# Reading substitutions in a minibinder for BrxB

The target is BrxB, a protein of the BREX phage defense system in Bacillus cereus. The site spans several helices and neighboring loops, mixing nonpolar and charged side chains. The binder has 63 residues and faces it with two helices.

Target sequence: MRRINERLDEILPKITDASFRENKGLGNEIGFYIFDYDPKYEMLVREHIVYMQERLKNDSSLHIREFDLYEVMLEILEEKGYLQKNIDMEQKKGSDFILNATRKALRLTSNNDLVVQYITDRVQPNDIVFLTGVGKVFPIIRSHTILNNLHKAVDNVPLVMFFPGTYDGLELVLFGEIKDDNYYRAFQLIDK

Starting binder sequence: LSPEERRAQRERALYQQRILRSRKRKMLEAEYAGMDPEEAERRIQARLARLSQNLNLVKAGYL

In silico complex, binder last:
């Protein structure tokens, strides 16, 4: 078992290595990665993400583009006028009803997924995408769903999902307890 | 809406914790079916408290 600090310290060297950023070679797909961690380290992981962004702020060859899925979801819902409507309707019809309504409002089951569109509209060629906020959006946005949808749409930059749980190369288990679903087209960013 | 009212509205729209607790409770009720009801309820509450702790941990990372 590797210590969380040692795993975190390996991220920046790995994502700045030329071989990592040059995944655009013939026959090679751009890699999607998962950094899984015990939720008790959430603050430490978050602080390290900020540190990495600061270390790269003056680098013209690589930029960490972070998307907090929770903030993205809320921004889209607010723009469409659904935040207060969802609050009111949850009191009347319960949480499961508005779960389905929210998924439809975000178009999560279609080729026009609004979360994916939000991300693809903002990604730049020298980006590495960091997906955060996973623990705050489940089950509205399921991790395997967003990864599958992004894999179809984002083919020119690497992507790292920070996942508060476990990923074994196949199964995503939120908090080590709640099965999300299988996703086998990602790699662990840093071994445990 | 004021900035403070807008933030409060966005926080109130955070219904995912209620969904997760409801779903986890249903799973645990099925898991402990046939057990003494008082013992089952004690175990369910302990498991839901652990879920609530994890939800608070991930929320704190954004504060």
């Amino acid at each position: 078992m590797r210590r969380i600090n040692e795993r975190l310290d390996e991220i920046l060297p790995k994502i700045t290595d030329a071989s990592f950023r040059e995944n655009k070679g013939l026959g090679n797909e751009i890699g999607f990665y998962i950094f899984d961690y015990d939720p008790k380290y959430e603050m430490l992981v978050r602080e390290h993400i900020v540190y990495m962004q600061e270390r790269l702020k003056n680098d013209s060859s690589l930029h960490i583009r972070e998307f907090d899925l929770y903030e993205v979801m809320l921004e889209i819902l607010e723009e469409k006028g659904y935040l207060q409507k969802n609050i009111d309707m949850e009191q009347k019809k319960g949480s499961d009803f508005i779960l389905n309504a929210t998924r439809k409002a975000l178009r999560l089951t279609s080729n026009n997924d609004l979360v994916v569109q939000y991300i693809t509209d903002r990604v730049q060629p020298n980006d590495i995408v960091f997906l955060t906020g996973v623990g705050k959006v489940f089950p509205i946005i399921r991790s395997h769903t967003i990864l599958n949808n992004l894999h179809k749409a984002v083919d020119n930059v690497p992507l790292v999902m920070f996942f508060p749980g476990t990923y074994d190369g196949l199964e995503l288990v939120l908090f080590g307890e709640i099965k999300d679903d299988n996703y086998y087209r990602a790699f662990q960013l840093i071994d445990k | 809406l004021s900035p403070e009212e807008r933030r409060a509205q966005r926080e109130r729209a955070l219904y995912q914790q209620r969904i997760l607790r409801s779903r986890k409770r249903k799973m645990l009720e099925a898991e402990y079916a046939g057990m003494d009801p008082e013992e089952a309820e004690r175990r369910i509450q302990a498991r839901l408290a652990r879920l609530s702790q994890n939800l608070n941990l991930v929320k704190a990372g954004y504060l």

All structures and binding effects described here are computed, not measured in a laboratory. Each candidate is made from, and compared with, the working design, meaning the best variant so far.

## 1. V58N

What happens when asparagine replaces the binder's V58 in helix 2?

Prediction: V58N is expected to reduce affinity. Valine nestles among target E42, G135, P164 and F175. The candidate has no reliable modelled pose, so its contacts are unknown, but a polar amide is plausibly costly to bury there. V58 stays.

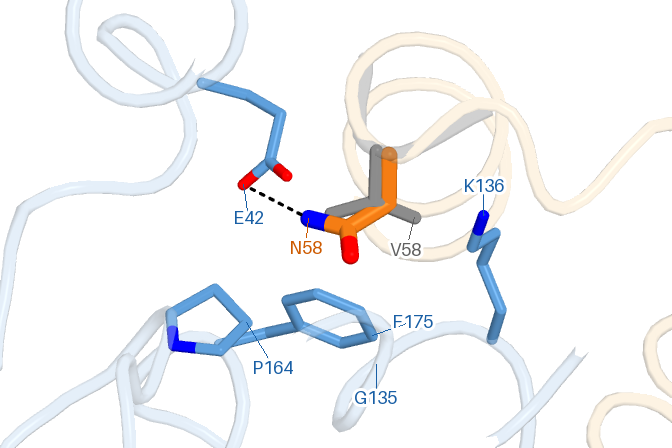
V58N, with the old side chain in gray, the new one in orange, and target E42, G135, K136, P164 and F175 in blue. Each close-up shows one of several predicted models, with close polar atoms joined by dashes; a bond that most other predictions lack is treated as absent in the text.

## 2. Y15K

How does lysine compare with the binder's Y15 in helix 1?

Prediction: The computed effect is strongly negative. Tyrosine rests against target I98 and I140 and hydrogen-bonds to T102, while the lysine candidate cannot be placed with confidence. A flexible, charged chain probably covers those isoleucines poorly. Y15 is retained.

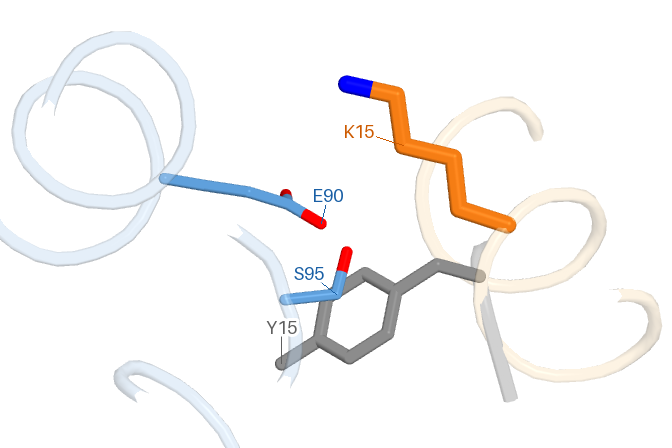
Y15K near target E90 and S95, with the old binder laid onto the new pose.

## 3. L14R

What follows from putting arginine in place of the binder's L14 in helix 1?

Prediction: L14R is computed to be unfavorable. Leucine lies against target Y70, which arginine only grazes. Binder R12 gains contacts, including a salt bridge to target E78, while binder R6 and Q9 lose some. Poorer nonpolar packing may explain the result. L14 remains.

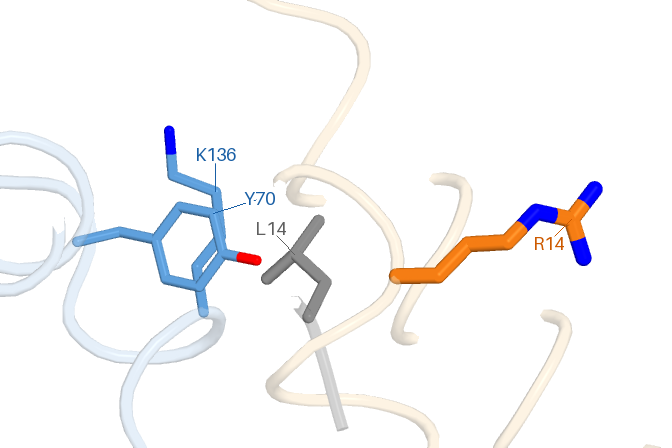
L14R beside target Y70 and K136.

## 4. L57Y

What does exchanging the binder's L57 for tyrosine do in helix 2?

Prediction: The substitution is expected to enhance affinity. Both side chains contact target P39 and K40, so the partners alone do not explain the gain. A flat ring may offer more surface to the proline and the lysine's hydrocarbon stem. L57Y enters the working design.

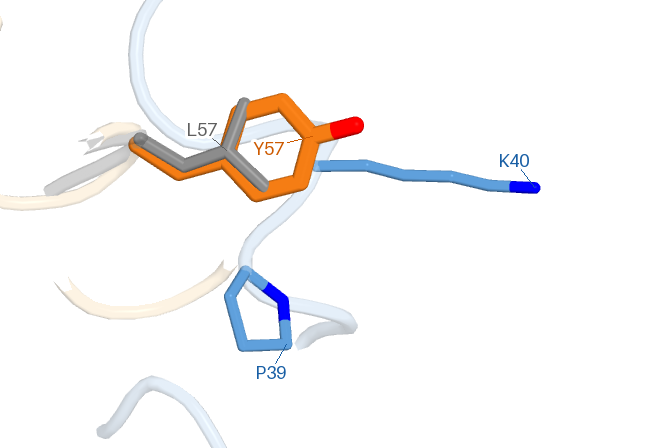
L57Y beside target P39 and K40.

## 5. K59F

How does the binder respond when K59 in helix 2 becomes phenylalanine?

Prediction: The predicted effect is strongly positive. Lysine makes only glancing contact with target K136, whereas phenylalanine settles against both Y70 and K136. The ring probably adds nonpolar packing while removing a positive charge from beside another.

Contacts along helix 1 change too: binder R12 gains target L74 and L83, and binder Y15 gains target N86, while binder R6 and Q9 lose interactions. K59F is carried forward with L57Y.

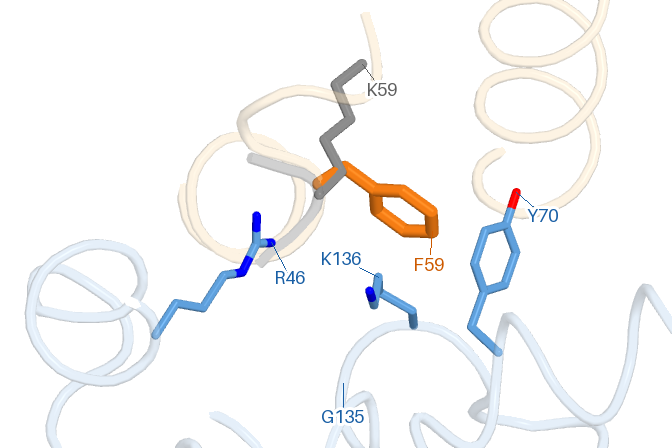
K59F among target R46, Y70, G135 and K136.

## 6. I19M

What is the effect of methionine at the binder's I19 in helix 1?

Prediction: I19M is computed to be roughly neutral. In the working design, isoleucine touches target P139, and the longer methionine also reaches L99 and I140. Other contacts come and go, with binder R18 losing its salt bridge to target E90, so gains and losses may cancel. I19 stays.

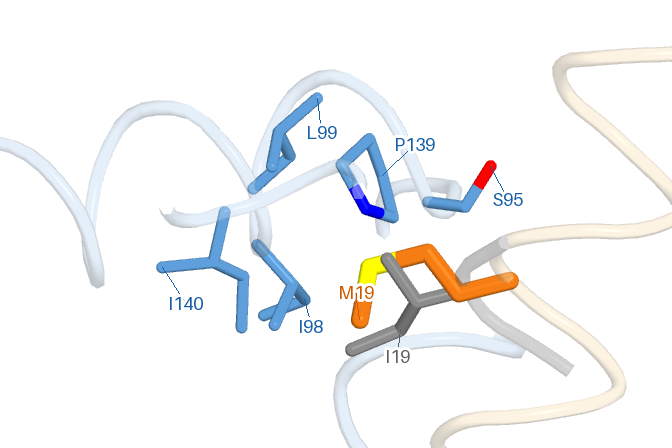
I19M among target S95, I98, L99, P139 and I140.

## 7. R23E

What happens when glutamate reverses the charge of the binder's R23 in helix 1?

Prediction: Expected affinity is about the same. Arginine contacts target P139. Glutamate keeps that contact, adds F138 and forms a salt bridge with target R142, but sits near the negatively charged target D96. Attraction and repulsion may offset each other. R23 is kept.

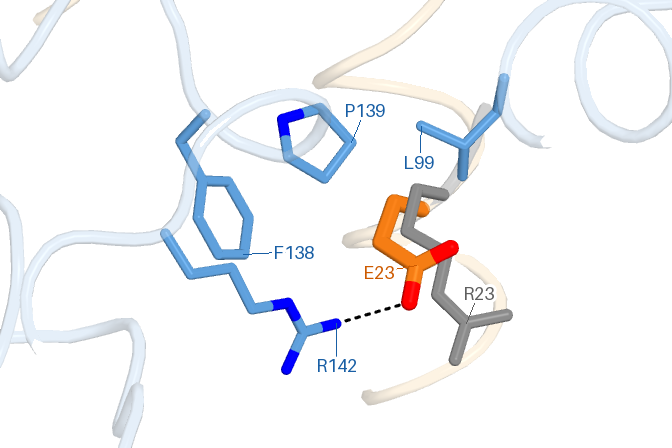
R23E with target L99, F138, P139 and R142.

## 8. R23L

How does leucine fare at the same binder position?

Prediction: The predicted effect is essentially neutral. Leucine extends the contact from target P139 to S95, L99 and I140, while binder Q16 loses its packing against target Y70, among other changes. Positive, negative and nonpolar side chains rank alike here, suggesting a tolerant position. The working design is unchanged.

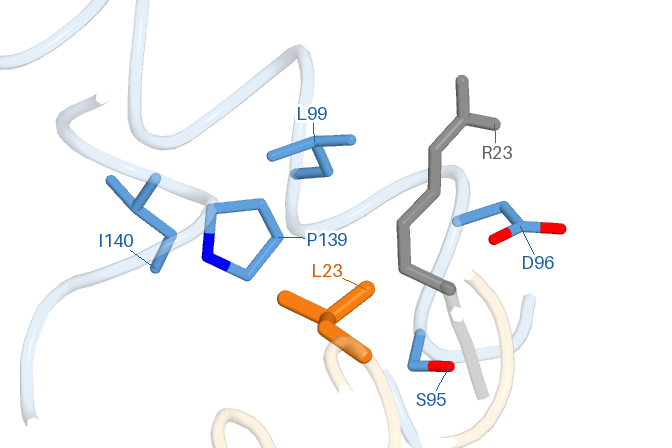
R23L with target S95, D96, L99, P139 and I140.

## 9. Y57D

What results from replacing the binder's Y57 in helix 2 with aspartate?

Prediction: Y57D is computed to be unfavorable. Aspartate still touches target P39 and K40, but no salt bridge with the lysine appears. Since tyrosine outranks both leucine and aspartate, this patch seems to prefer a broad aromatic surface. Y57 remains.

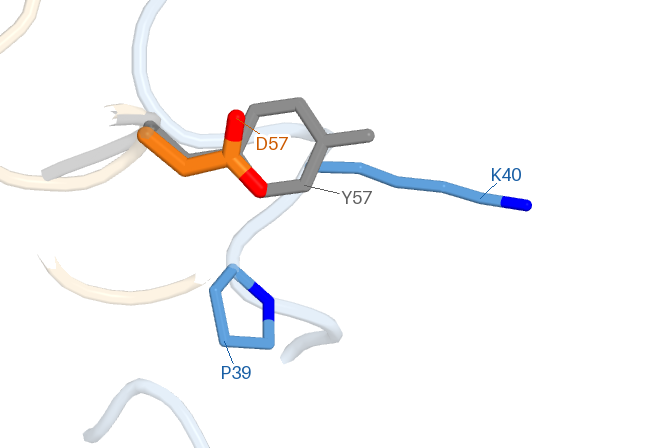
Y57D beside target P39 and K40.

## 10. Y62M

What does methionine do in place of Y62, in the binder's C-terminal loop?

Prediction: Little change in affinity is expected. Tyrosine lies against target Y70 and K136 and hydrogen-bonds to E71 and K136, while methionine retains only the Y70 contact. Those bonds may be worth little in competition with water, or a new salt bridge from binder R12 to target E78 may compensate. Y62 stays.

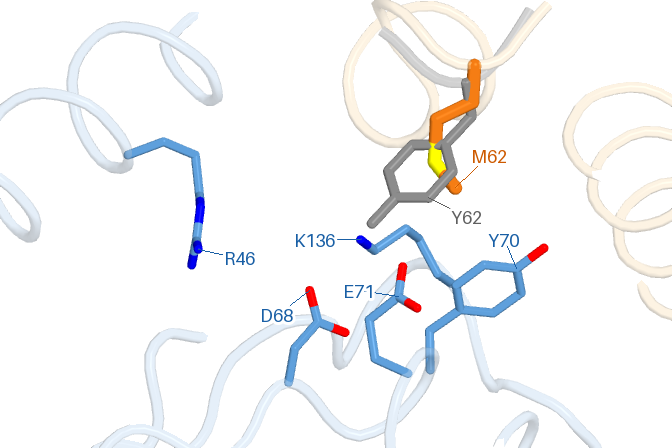
Y62M near target R46, D68, Y70, E71 and K136.

## 11. K26N

How does asparagine compare with the binder's K26 in helix 1?

Prediction: K26N is computed to make little difference. Packing and a salt bridge with target D96 give way to a hydrogen bond with the same residue, and binder S22 gains a hydrogen bond to target S95. One polar arrangement apparently serves as well as the other. K26 is retained.

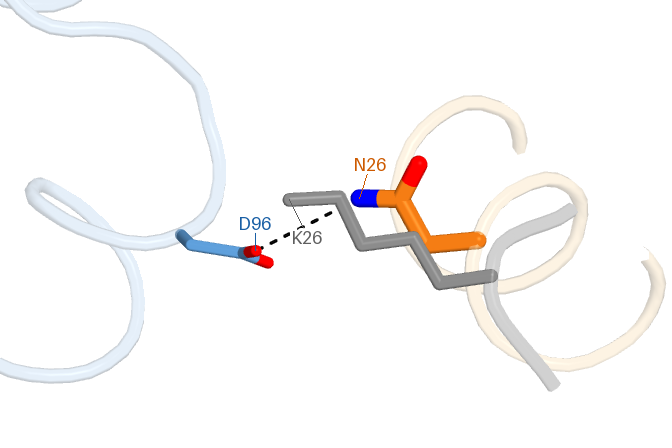
K26N beside target D96.

## 12. R47K

What happens when lysine replaces the binder's R47 in helix 2?

Prediction: The predicted effect is negative. Arginine presses against target E177 and forms a salt bridge with it, but lysine scarcely reaches it. Binder R50 gains contact with that glutamate, apparently without making up the loss. With charge conserved, arginine's reach and broad guanidinium group are the likely difference. R47 stays.

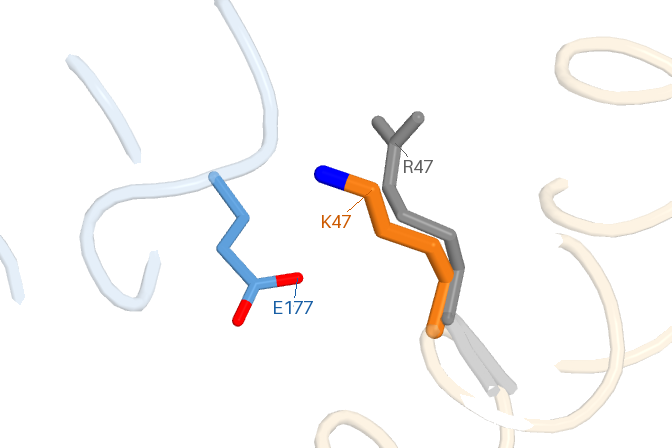
R47K beside target E177.

## 13. L20A

What follows from shortening the binder's L20 in helix 1 to alanine?

Prediction: L20A is expected to enhance affinity. Leucine contacts target F138 and P139, and alanine keeps only F138. Meanwhile, binder Q16 gains a hydrogen bond to the backbone of target F138. The smaller side chain may let the helix settle more comfortably against this loop. L20A joins the working design.

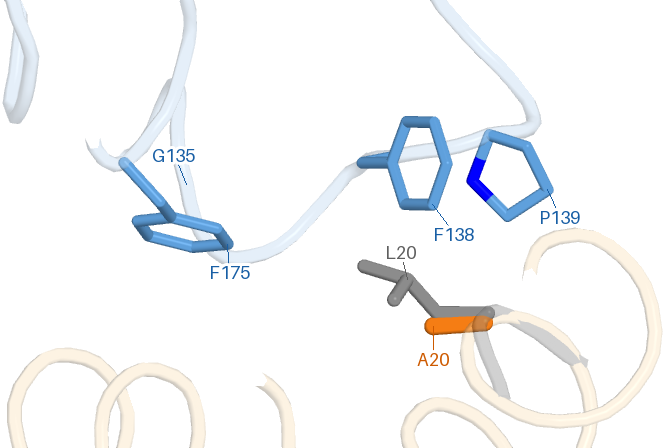
L20A near target G135, F138, P139 and F175.

## 14. A30E

What is the effect of glutamate at the binder's A30 in helix 1?

Prediction: The computed effect is about neutral. Neither side chain makes lasting contact with the target, which probably explains why the added charge matters little. A30 is kept.

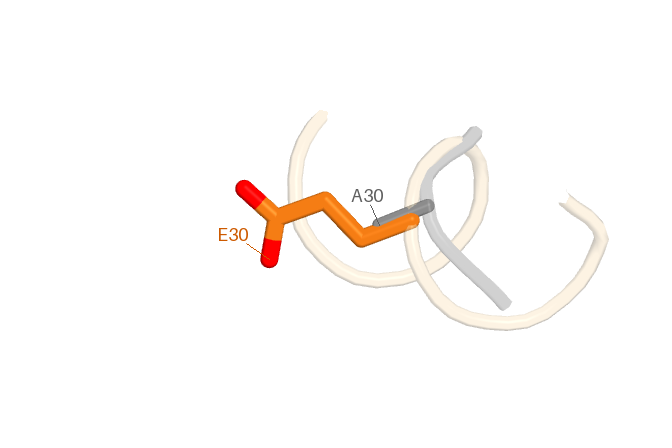
A30E, with no target residue close enough to be drawn.

## 15. Y15K

How does lysine at binder position 15 fare with L20A, L57Y and K59F present?

Prediction: Y15K is expected to reduce affinity sharply. Tyrosine now lies against target N86, I87, E90 and I98, whereas lysine offers only a hydrogen bond to target S95. The binder shifts: its R12 and Q16 lose contacts, and its L1 meets target L74, E78 and L83. Together with candidate 2, this suggests that the ring anchors helix 1. Y15 stays.

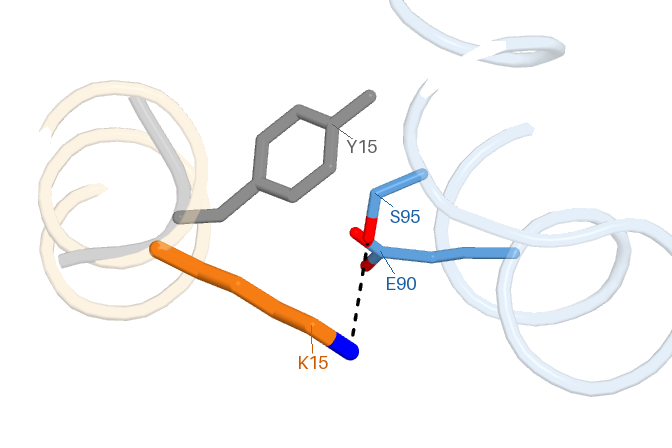
Y15K near target E90 and S95, with the old binder superimposed on the new pose.

## The resulting design

The best design overall carries L20A, L57Y and K59F. It is predicted to be far more favorable than the start, and its interface is modelled with confidence.

Final binder sequence: LSPEERRAQRERALYQQRIARSRKRKMLEAEYAGMDPEEAERRIQARLARLSQNLNYVFAGYL

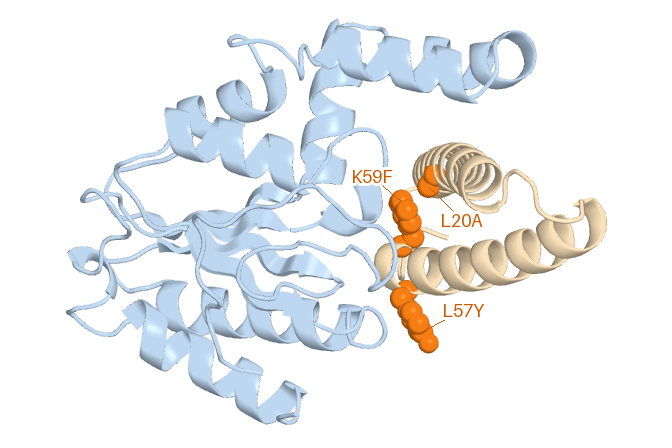
The final complex, with the target in pale blue, the binder in pale orange and the side chains that differ from the start as orange spheres.

## What BrxB wants from a binder

The predictions favor aromatic side chains at three binder positions: Y15 against target I87 and I98, Y57 over target P39 and K40, and F59 against target Y70 and K136. They also favor nonpolar L14 beside target Y70, compact V58 near target P164 and F175, small A20 against target F138, and R47 reaching target E177.

Binder positions 19, 23, 26, 30 and 62 tolerate the substitutions tried, and extra contacts there bring no clear predicted gain. The changes to avoid, according to the predictions, are lysine at binder position 15 above all, along with arginine at 14, lysine at 47, aspartate at 57 and asparagine at 58.